Editing an antibody Fv against an AsnC family regulator, one candidate at a time

The target is an AsnC family transcriptional regulator protein from Nitrososphaerota.

Target sequence: MGTAFVLVNCDMGFEIQTISKLKEACDEVQGTYGIFDFVCKLSYDSMESFEKTLRKIRQIEKITHTNTIHTIPEQSN

Starting design: VH: EVQLVESGGGLVQPGGSLRLSCAASEFTFSKYAMSWVRQAPGKGLEWVSVINNGGNTYYADSVKGRFTISRDNSKNTLYLQMNSLRAEDTGVYYCARGFMGDLDYWGQGTLVTVSS VL: DIQMTQSPSSLSASVGDRVTITCQASQDIDKELNWYQQKPGKAPKLLIFDSEFLETGVPSRFSASGSGTDFTFTISSLQPEDIATYYCHQDDNGIQTFGQGTRLEIK

This is the structural model for those sequences.
Amino acid sequence: MGTAFVLVNCDMGFEIQTISKLKEACDEVQGTYGIFDFVCKLSYDSMESFEKTLRKIRQIEKITHTNTIHTIPEQSN
Amino acid sequence: EVQLVESGGGLVQPGGSLRLSCAASEFTFSKYAMSWVRQAPGKGLEWVSVINNGGNTYYADSVKGRFTISRDNSKNTLYLQMNSLRAEDTGVYYCARGFMGDLDYWGQGTLVTVSS
Amino acid sequence: DIQMTQSPSSLSASVGDRVTITCQASQDIDKELNWYQQKPGKAPKLLIFDSEFLETGVPSRFSASGSGTDFTFTISSLQPEDIATYYCHQDDNGIQTFGQGTRLEIK
């Protein structure tokens, strides 16, 4: 079990359909300002599951760039 | 590892009903679309129905109006209510997990026989 | 509904042979096509998703390609354990179809 955040850019004007597809793959999708259009929270059961999900995200037609941030497990309780 | 276990198959007369179940474990059930796929003896695979993670349902034309797919995410269970069964509904019914257009895990199937 | 047509319906080949199976969609499905293997008496198994990507644990002798309407599945060097029926499959916004299957035997 793990969590990652995927930063996503898409072609201008395709944000709504891109969000719709991202919501099929990701737990949460949030629009952002700056160098990326979206931040997506992705929970996964295994590393293999995560890698497949990332391939599926990258196949979404209007996505131009992705960058993945893996999380550090909760430190200290 | 992902596990899917179908149950509820059996022998039934034409016009009868059966309810299939698929118990899911070792994954977050509510995150995935779930499909039923059937296979008549010696024949190919035929998709029957899907319920997506948002609860929307779709059916093959051959079963529309007779079959109802449903899920109970609190029990990690997929169901298929089959009514008005016909001889051509005979086959092995597989439960399959879907993710963005593919069926990545399958159960071993449960046999449904519709015969006088 | 989108129809999927596989060729050939069956074939026989020797261990070590290169085997090619094709699938044709009745309309453009981009790369949204998957390949499954079903061994006798077993449930189907996903081998390849989205036209070209190997599912985890699938041997590298399996490959596939295609876009639009014409898709190809290849076993580069046939092994005895590859005896199976192979199916292509597509999902069009929930409505799914399989090809009729290709039965592969070892000669």

Structures and binding changes alike are a computational model's predictions, not laboratory observations.

The first candidate combined VH F99S + VL F49E + VL E55W. In the starting design, VH Phe99, in CDR-H3, packed on target Thr53 and Lys56 and made a backbone hydrogen bond to Lys56. VL Phe49, a framework residue, lay against Lys52, Arg55 and Lys56, and VL Glu55, in CDR-L2, formed a salt bridge with Lys52. The candidate was predicted to destabilize the complex severely, and the model found no reliable placement for it. One likely cost was replacing the acid that faced Lys52 with an uncharged Trp, though the three edits cannot be separated.

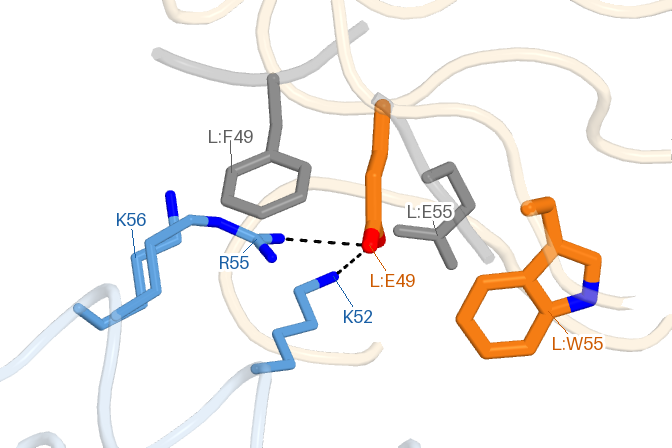
VL F49E and E55W near target Lys52, Arg55 and Lys56, with old side chains gray, new ones orange and target residues blue. Each close-up shows one of several predicted models, with close polar atoms joined by dashes; the text follows the consensus of the predictions, so the two can differ.

Next, on the same parent, came VL D30H + VL F49T + VL T56L. VL Asp30, in CDR-L1, had no steady contact with the target, Phe49 covered the basic patch described above, and Thr56 packed on target Glu48. Predicted affinity stayed about level, so the parent was kept. Thr49 gave up the aromatic packing but hydrogen-bonded to Lys56, which may have balanced the loss. His30 only brushed Glu61, and Leu56 only grazed Glu48.

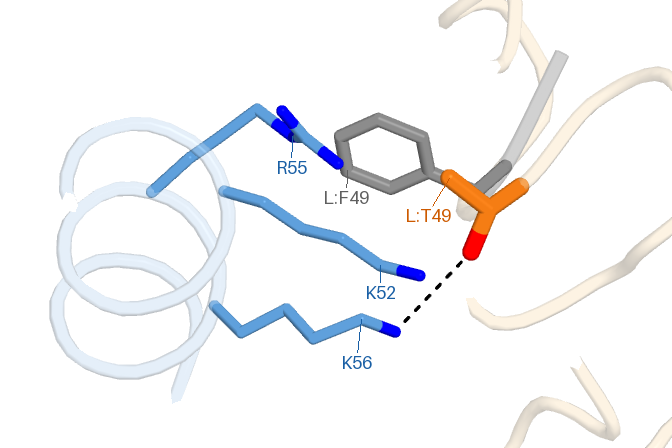
VL F49T near target Lys52, Arg55 and Lys56.

The third candidate was VH D102E + VL F53T. VH Asp102, in CDR-H3, formed salt bridges with target Lys52 and Lys56, while VL Phe53, in CDR-L2, packed on Arg55 and Gln59. The candidate scored far below the parent, again without a dependable binding pose. Glu keeps the negative charge, so charge alone does not explain the drop; its extra length may have fitted poorly, but F53T changed at the same time.

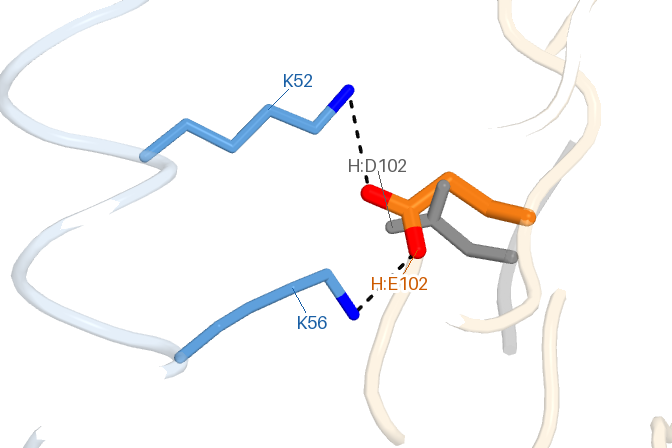
VH D102E near target Lys52 and Lys56.

Then VH T28Y + VH F99D + VL E55D was tried on the unchanged parent. VH Thr28, in CDR-H1, made only slight contact with target Met1 and Asp45; Phe99 and Glu55 still had their original roles. The modelled interface deteriorated. Tyr28 packed on Met1 and Ser43, and Asp99 gained a salt bridge with Lys52 while keeping its backbone bond to Lys56. But Asp55 hardly reached Lys52, and VL Asp50 lost its salt bridge with Lys56. A plausible reason is that a charged Asp could not replace Phe99's apolar packing.

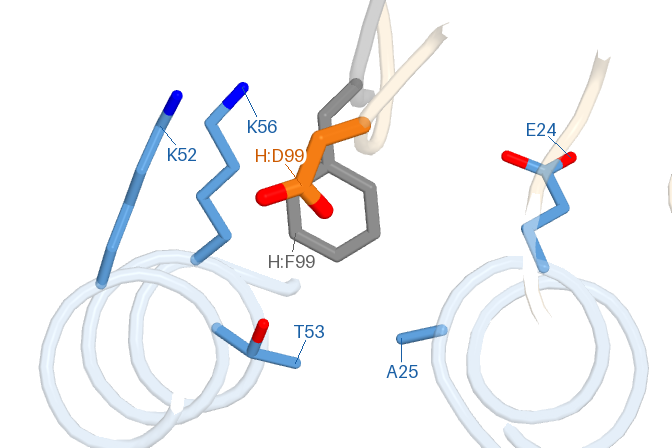
VH F99D near target Glu24, Ala25, Lys52, Thr53 and Lys56.

Another candidate carried VH F99R + VH M100F + VL F53M. VH Met100, next to Phe99 in CDR-H3, packed on target Glu24, Ala25 and Lys56 and made a backbone hydrogen bond to Lys56. Binding was predicted to diminish sharply, with no trustworthy pose. Arg99 would put a positive charge close to Lys56, a likely source of repulsion, but the other two edits may have contributed.

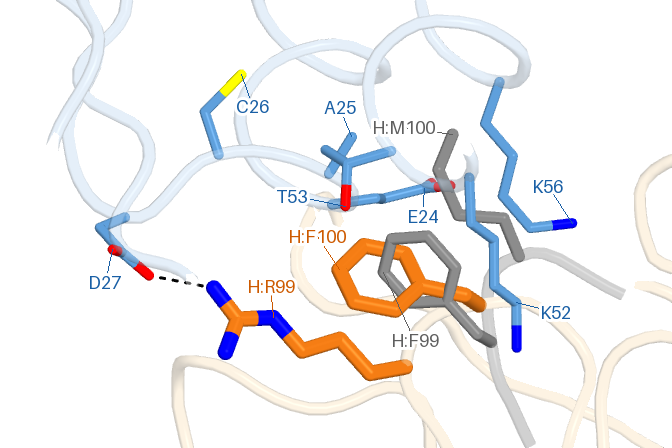
VH F99R and M100F near target Glu24, Ala25, Cys26, Asp27, Lys52, Thr53 and Lys56.

VH D102W + VL F49E + VL D50G followed. Asp102 paired with Lys52 and Lys56, Phe49 packed on the basic patch, and VL Asp50, in CDR-L2, packed on and formed a salt bridge with Lys56. This candidate was predicted to destabilize the complex, and its pose shifted. Trp102 packed on both lysines, Glu49 formed a salt bridge with Arg55, and Gly50 found no steady partner. Phe99 moved away from Thr53 and Lys56 toward Ser49 and Lys52. The loss of two acids beside lysines probably mattered.

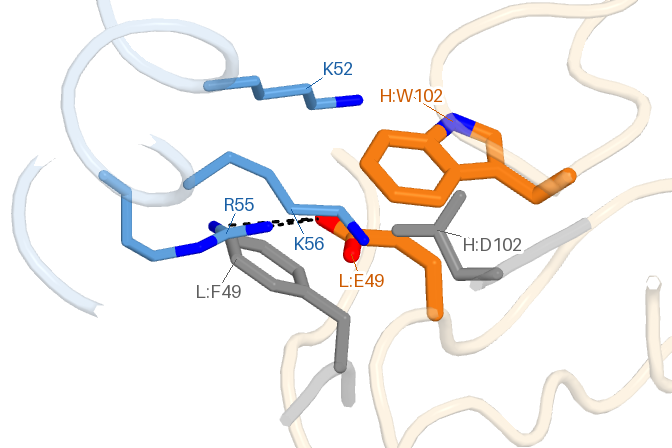
VL F49E and VH D102W near target Lys52, Arg55 and Lys56.

VH F99L + VL D50G + VL F53H came next, replacing Phe99 on Thr53 and Lys56, Asp50 on Lys56, and Phe53 on Arg55 and Gln59. Here the modelled interface improved, and all three edits were carried into a new parent. Leu99 packed on Ala25 and Thr53 and kept the backbone bond to Lys56. Gly50 made a backbone hydrogen bond to Gln59, and His53 packed on Arg55 while hydrogen-bonding to Gln59. Leu is smaller than Phe but still apolar, which may be why position 99 tolerated it, though the gain belongs to the set.

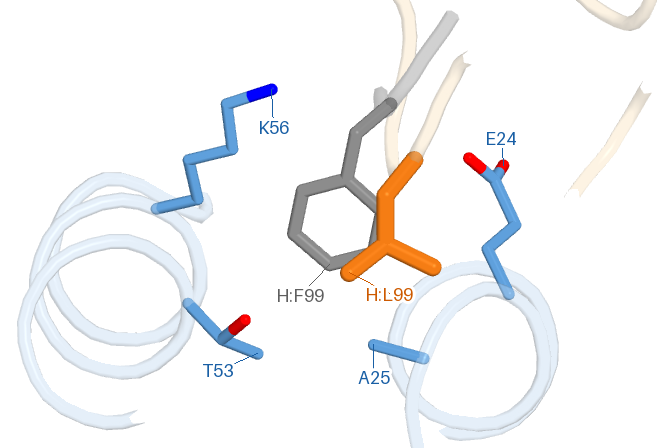
VH F99L near target Glu24, Ala25, Thr53 and Lys56.

From this parent, VH T28E + VL D30R was built. Thr28 now hydrogen-bonded to Asp45 through both backbone and side chain, and VL Asp30 sat near the like-charged Glu61. Predicted affinity fell. Arg30 did form a salt bridge with Glu61, but it also lay near the like-charged Lys21. Glu28 lost both bonds and faced Asp45, acid against acid, which probably outweighed the new pairing.

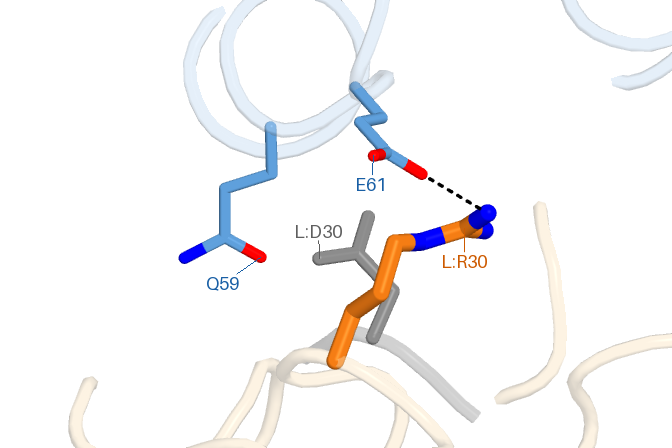
VL D30R near target Gln59 and Glu61.

VH K31R + VH D104G + VL F49L was tested on the same parent. VH Lys31, in CDR-H1, hydrogen-bonded to the backbone of Ala25 and Ser43 and formed a salt bridge with Asp27. VH Asp104, in CDR-H3, paired with Lys52, and Phe49 packed on Lys52 and Lys56. The candidate scored far below the parent, with no settled pose. Arg31 retains a positive charge, whereas Gly104 removes an acid facing Lys52, a likely but unisolated cost.

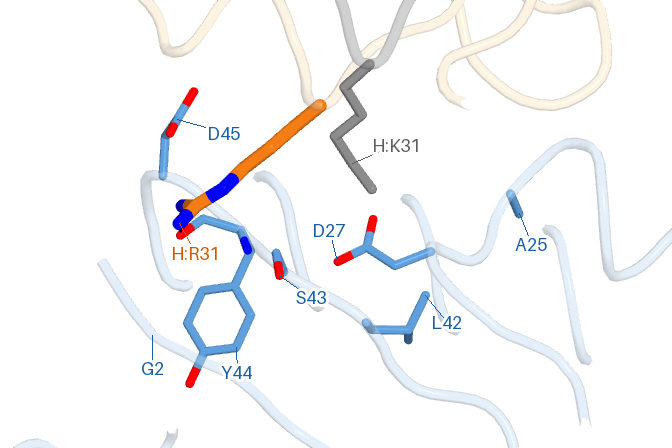
VH K31R near target Gly2, Ala25, Asp27, Leu42, Ser43, Tyr44 and Asp45.

VH F27V + VH K31T + VH G101H also started from that parent. Phe27 touched Asp45 only lightly, Gly101 did the same with Glu24, and Lys31 held the bonds just described. The complex was predicted to be strongly destabilized, and no pose could be relied on. Thr31 is shorter and uncharged, so it could not keep the salt bridge with Asp27; that may explain part of the drop.

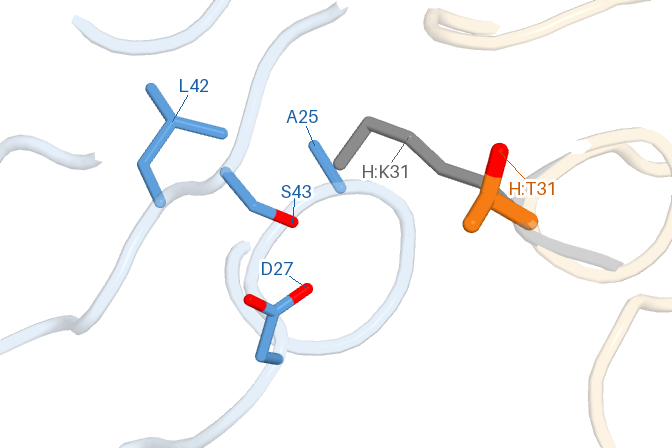
VH K31T, laid onto the earlier design's pose, near target Ala25, Asp27, Leu42 and Ser43.

Next was VH M100L + VL F49D + VL H53F. Met100 packed on Glu24, Ala25, Lys56, Ile57 and Ile60; Phe49 lay on Lys52 and Lys56; His53 packed on Arg55 and hydrogen-bonded to Gln59. The candidate was predicted to boost binding, and its edits joined the parent. Leu100 kept most of the packing, reached Lys21 and made a backbone bond to Lys56. Asp49 formed salt bridges with Arg55 and Lys56, and Phe53 packed on Arg55 and Gln59. An acid facing two basic residues is a plausible contributor, but not a proven one.

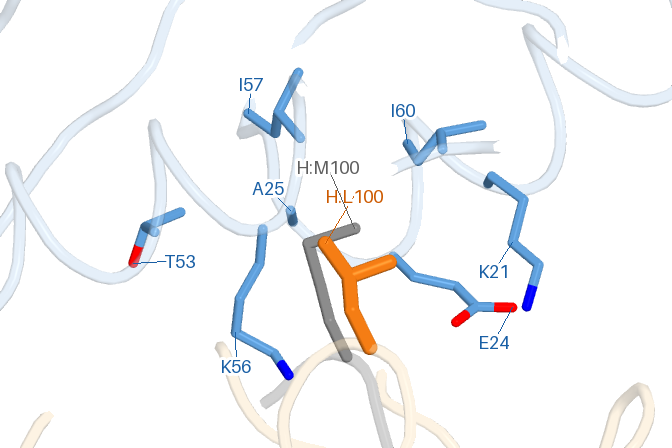
VH M100L near target Lys21, Glu24, Ala25, Thr53, Lys56, Ile57 and Ile60.

VH L100V + VH D102F + VL D49E altered three of this parent's contacts: Leu100's apolar packing, Asp102's salt bridges with Lys52 and Lys56, and Asp49's with Arg55 and Lys56. Predicted affinity fell steeply, and the pose was unreliable. Phe102 cannot pair with the lysines as an acid does, a probable cost, though the other edits cloud the picture.

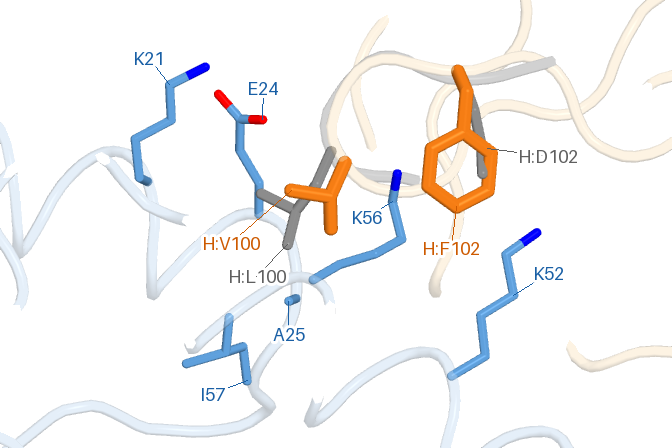
VH L100V and D102F, laid onto the earlier design's pose, near target Lys21, Glu24, Ala25, Lys52, Lys56 and Ile57.

VL D30L + VL F53L followed. Asp30 was only lightly in touch with Gln59 and Glu61, and Phe53 packed on Arg55 and Gln59. The modelled interface deteriorated. Leu30 packed on Glu61, Leu53 kept both of Phe53's partners, and VL Glu55 gained a salt bridge with Arg55, while Thr56 lost its packing on Glu48. These contacts do not clearly account for the decline.

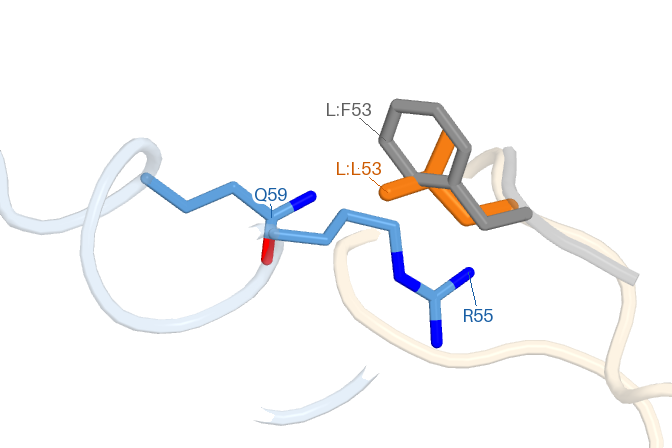
VL F53L near target Arg55 and Gln59.

VL G50T + VL F53T came next. Gly50 barely met Gln59, while Phe53 packed on it and on Arg55. The pair scored above the parent and was carried forward. Thr50 packed on and hydrogen-bonded to Gln59; Thr53 hydrogen-bonded to it too and still packed on Arg55. Small polar side chains probably suit the polar Gln59, although Asp49 lost its salt bridge with Lys56.

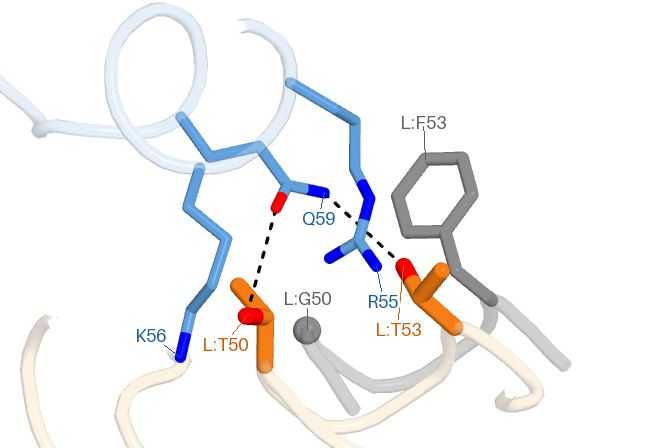
VL G50T and F53T near target Arg55, Lys56 and Gln59.

VH D102E + VL D49Y + VL T56W was then made from the updated parent. Asp102 paired with Lys52 and Lys56, Asp49 with Arg55, and Thr56 only skimmed Glu48. Binding was predicted to diminish greatly, with no dependable pose. Tyr49 gives up the negative charge facing Arg55, one likely cost among three simultaneous edits.

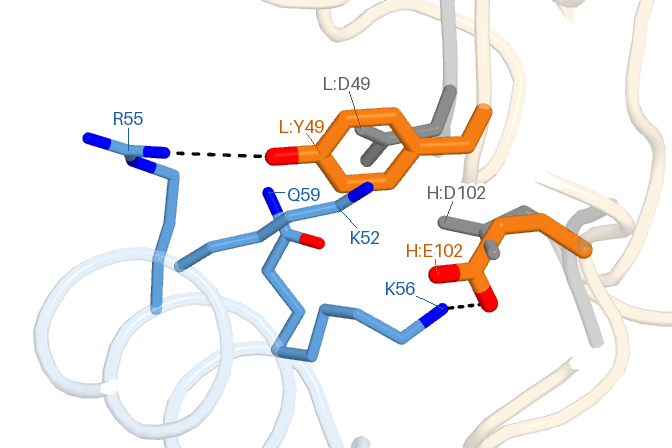
VL D49Y and VH D102E near target Lys52, Arg55, Lys56 and Gln59.

The overall best was therefore the parent carrying VH F99L + M100L and VL F49D + D50T + F53T, predicted to bind far better than the starting design.

Final design: VH: EVQLVESGGGLVQPGGSLRLSCAASEFTFSKYAMSWVRQAPGKGLEWVSVINNGGNTYYADSVKGRFTISRDNSKNTLYLQMNSLRAEDTGVYYCARGLLGDLDYWGQGTLVTVSS VL: DIQMTQSPSSLSASVGDRVTITCQASQDIDKELNWYQQKPGKAPKLLIDTSETLETGVPSRFSASGSGTDFTFTISSLQPEDIATYYCHQDDNGIQTFGQGTRLEIK

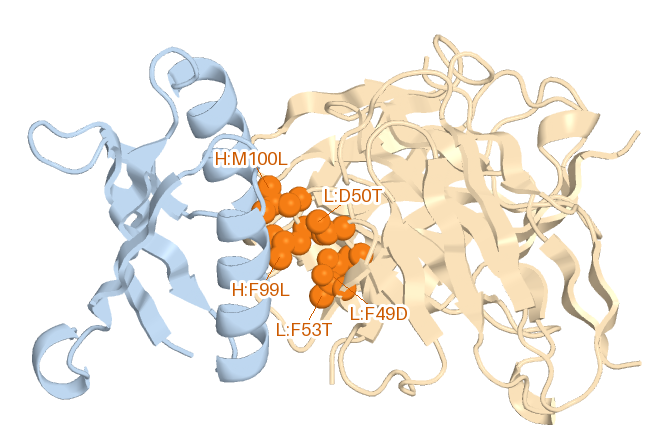
The whole final complex, with the target pale blue, the binder pale orange and side chains that differ from the start shown as orange spheres.

The predictions favor a binder that sets acids against this target's basic patch. VH Asp102 and Asp104 and VL Glu55 face Lys52, with Asp102 also reaching Lys56. Every replacement tried at these positions came in a weaker candidate, including the swaps between Asp and Glu, though always alongside other edits. At VL 49, Asp facing Arg55 is favored; Glu appeared only in losing sets, and Thr was roughly neutral in its set.

VH 99 and 100 call for medium-sized apolar side chains. Leu at each supports packing around Ala25, with Thr53 beside position 99 and Ile57 and Ile60 beside position 100. Ser, Asp and Arg at 99, and Phe and Val at 100, all came in losing sets. VH Lys31 is best kept, since neither Arg nor Thr appeared in a successful candidate, and VH Thr28 is favored over Glu near Asp45.

VL 50 and 53 can use small polar Thr side chains against Gln59. Position 53 depends on context: Thr also appeared in a failed set, while His and Phe each appeared in improved ones. At VL 30, neither Arg nor Leu helped. Above all, the predictions advise against removing acids near Lys52 and Lys56, or placing like charges together.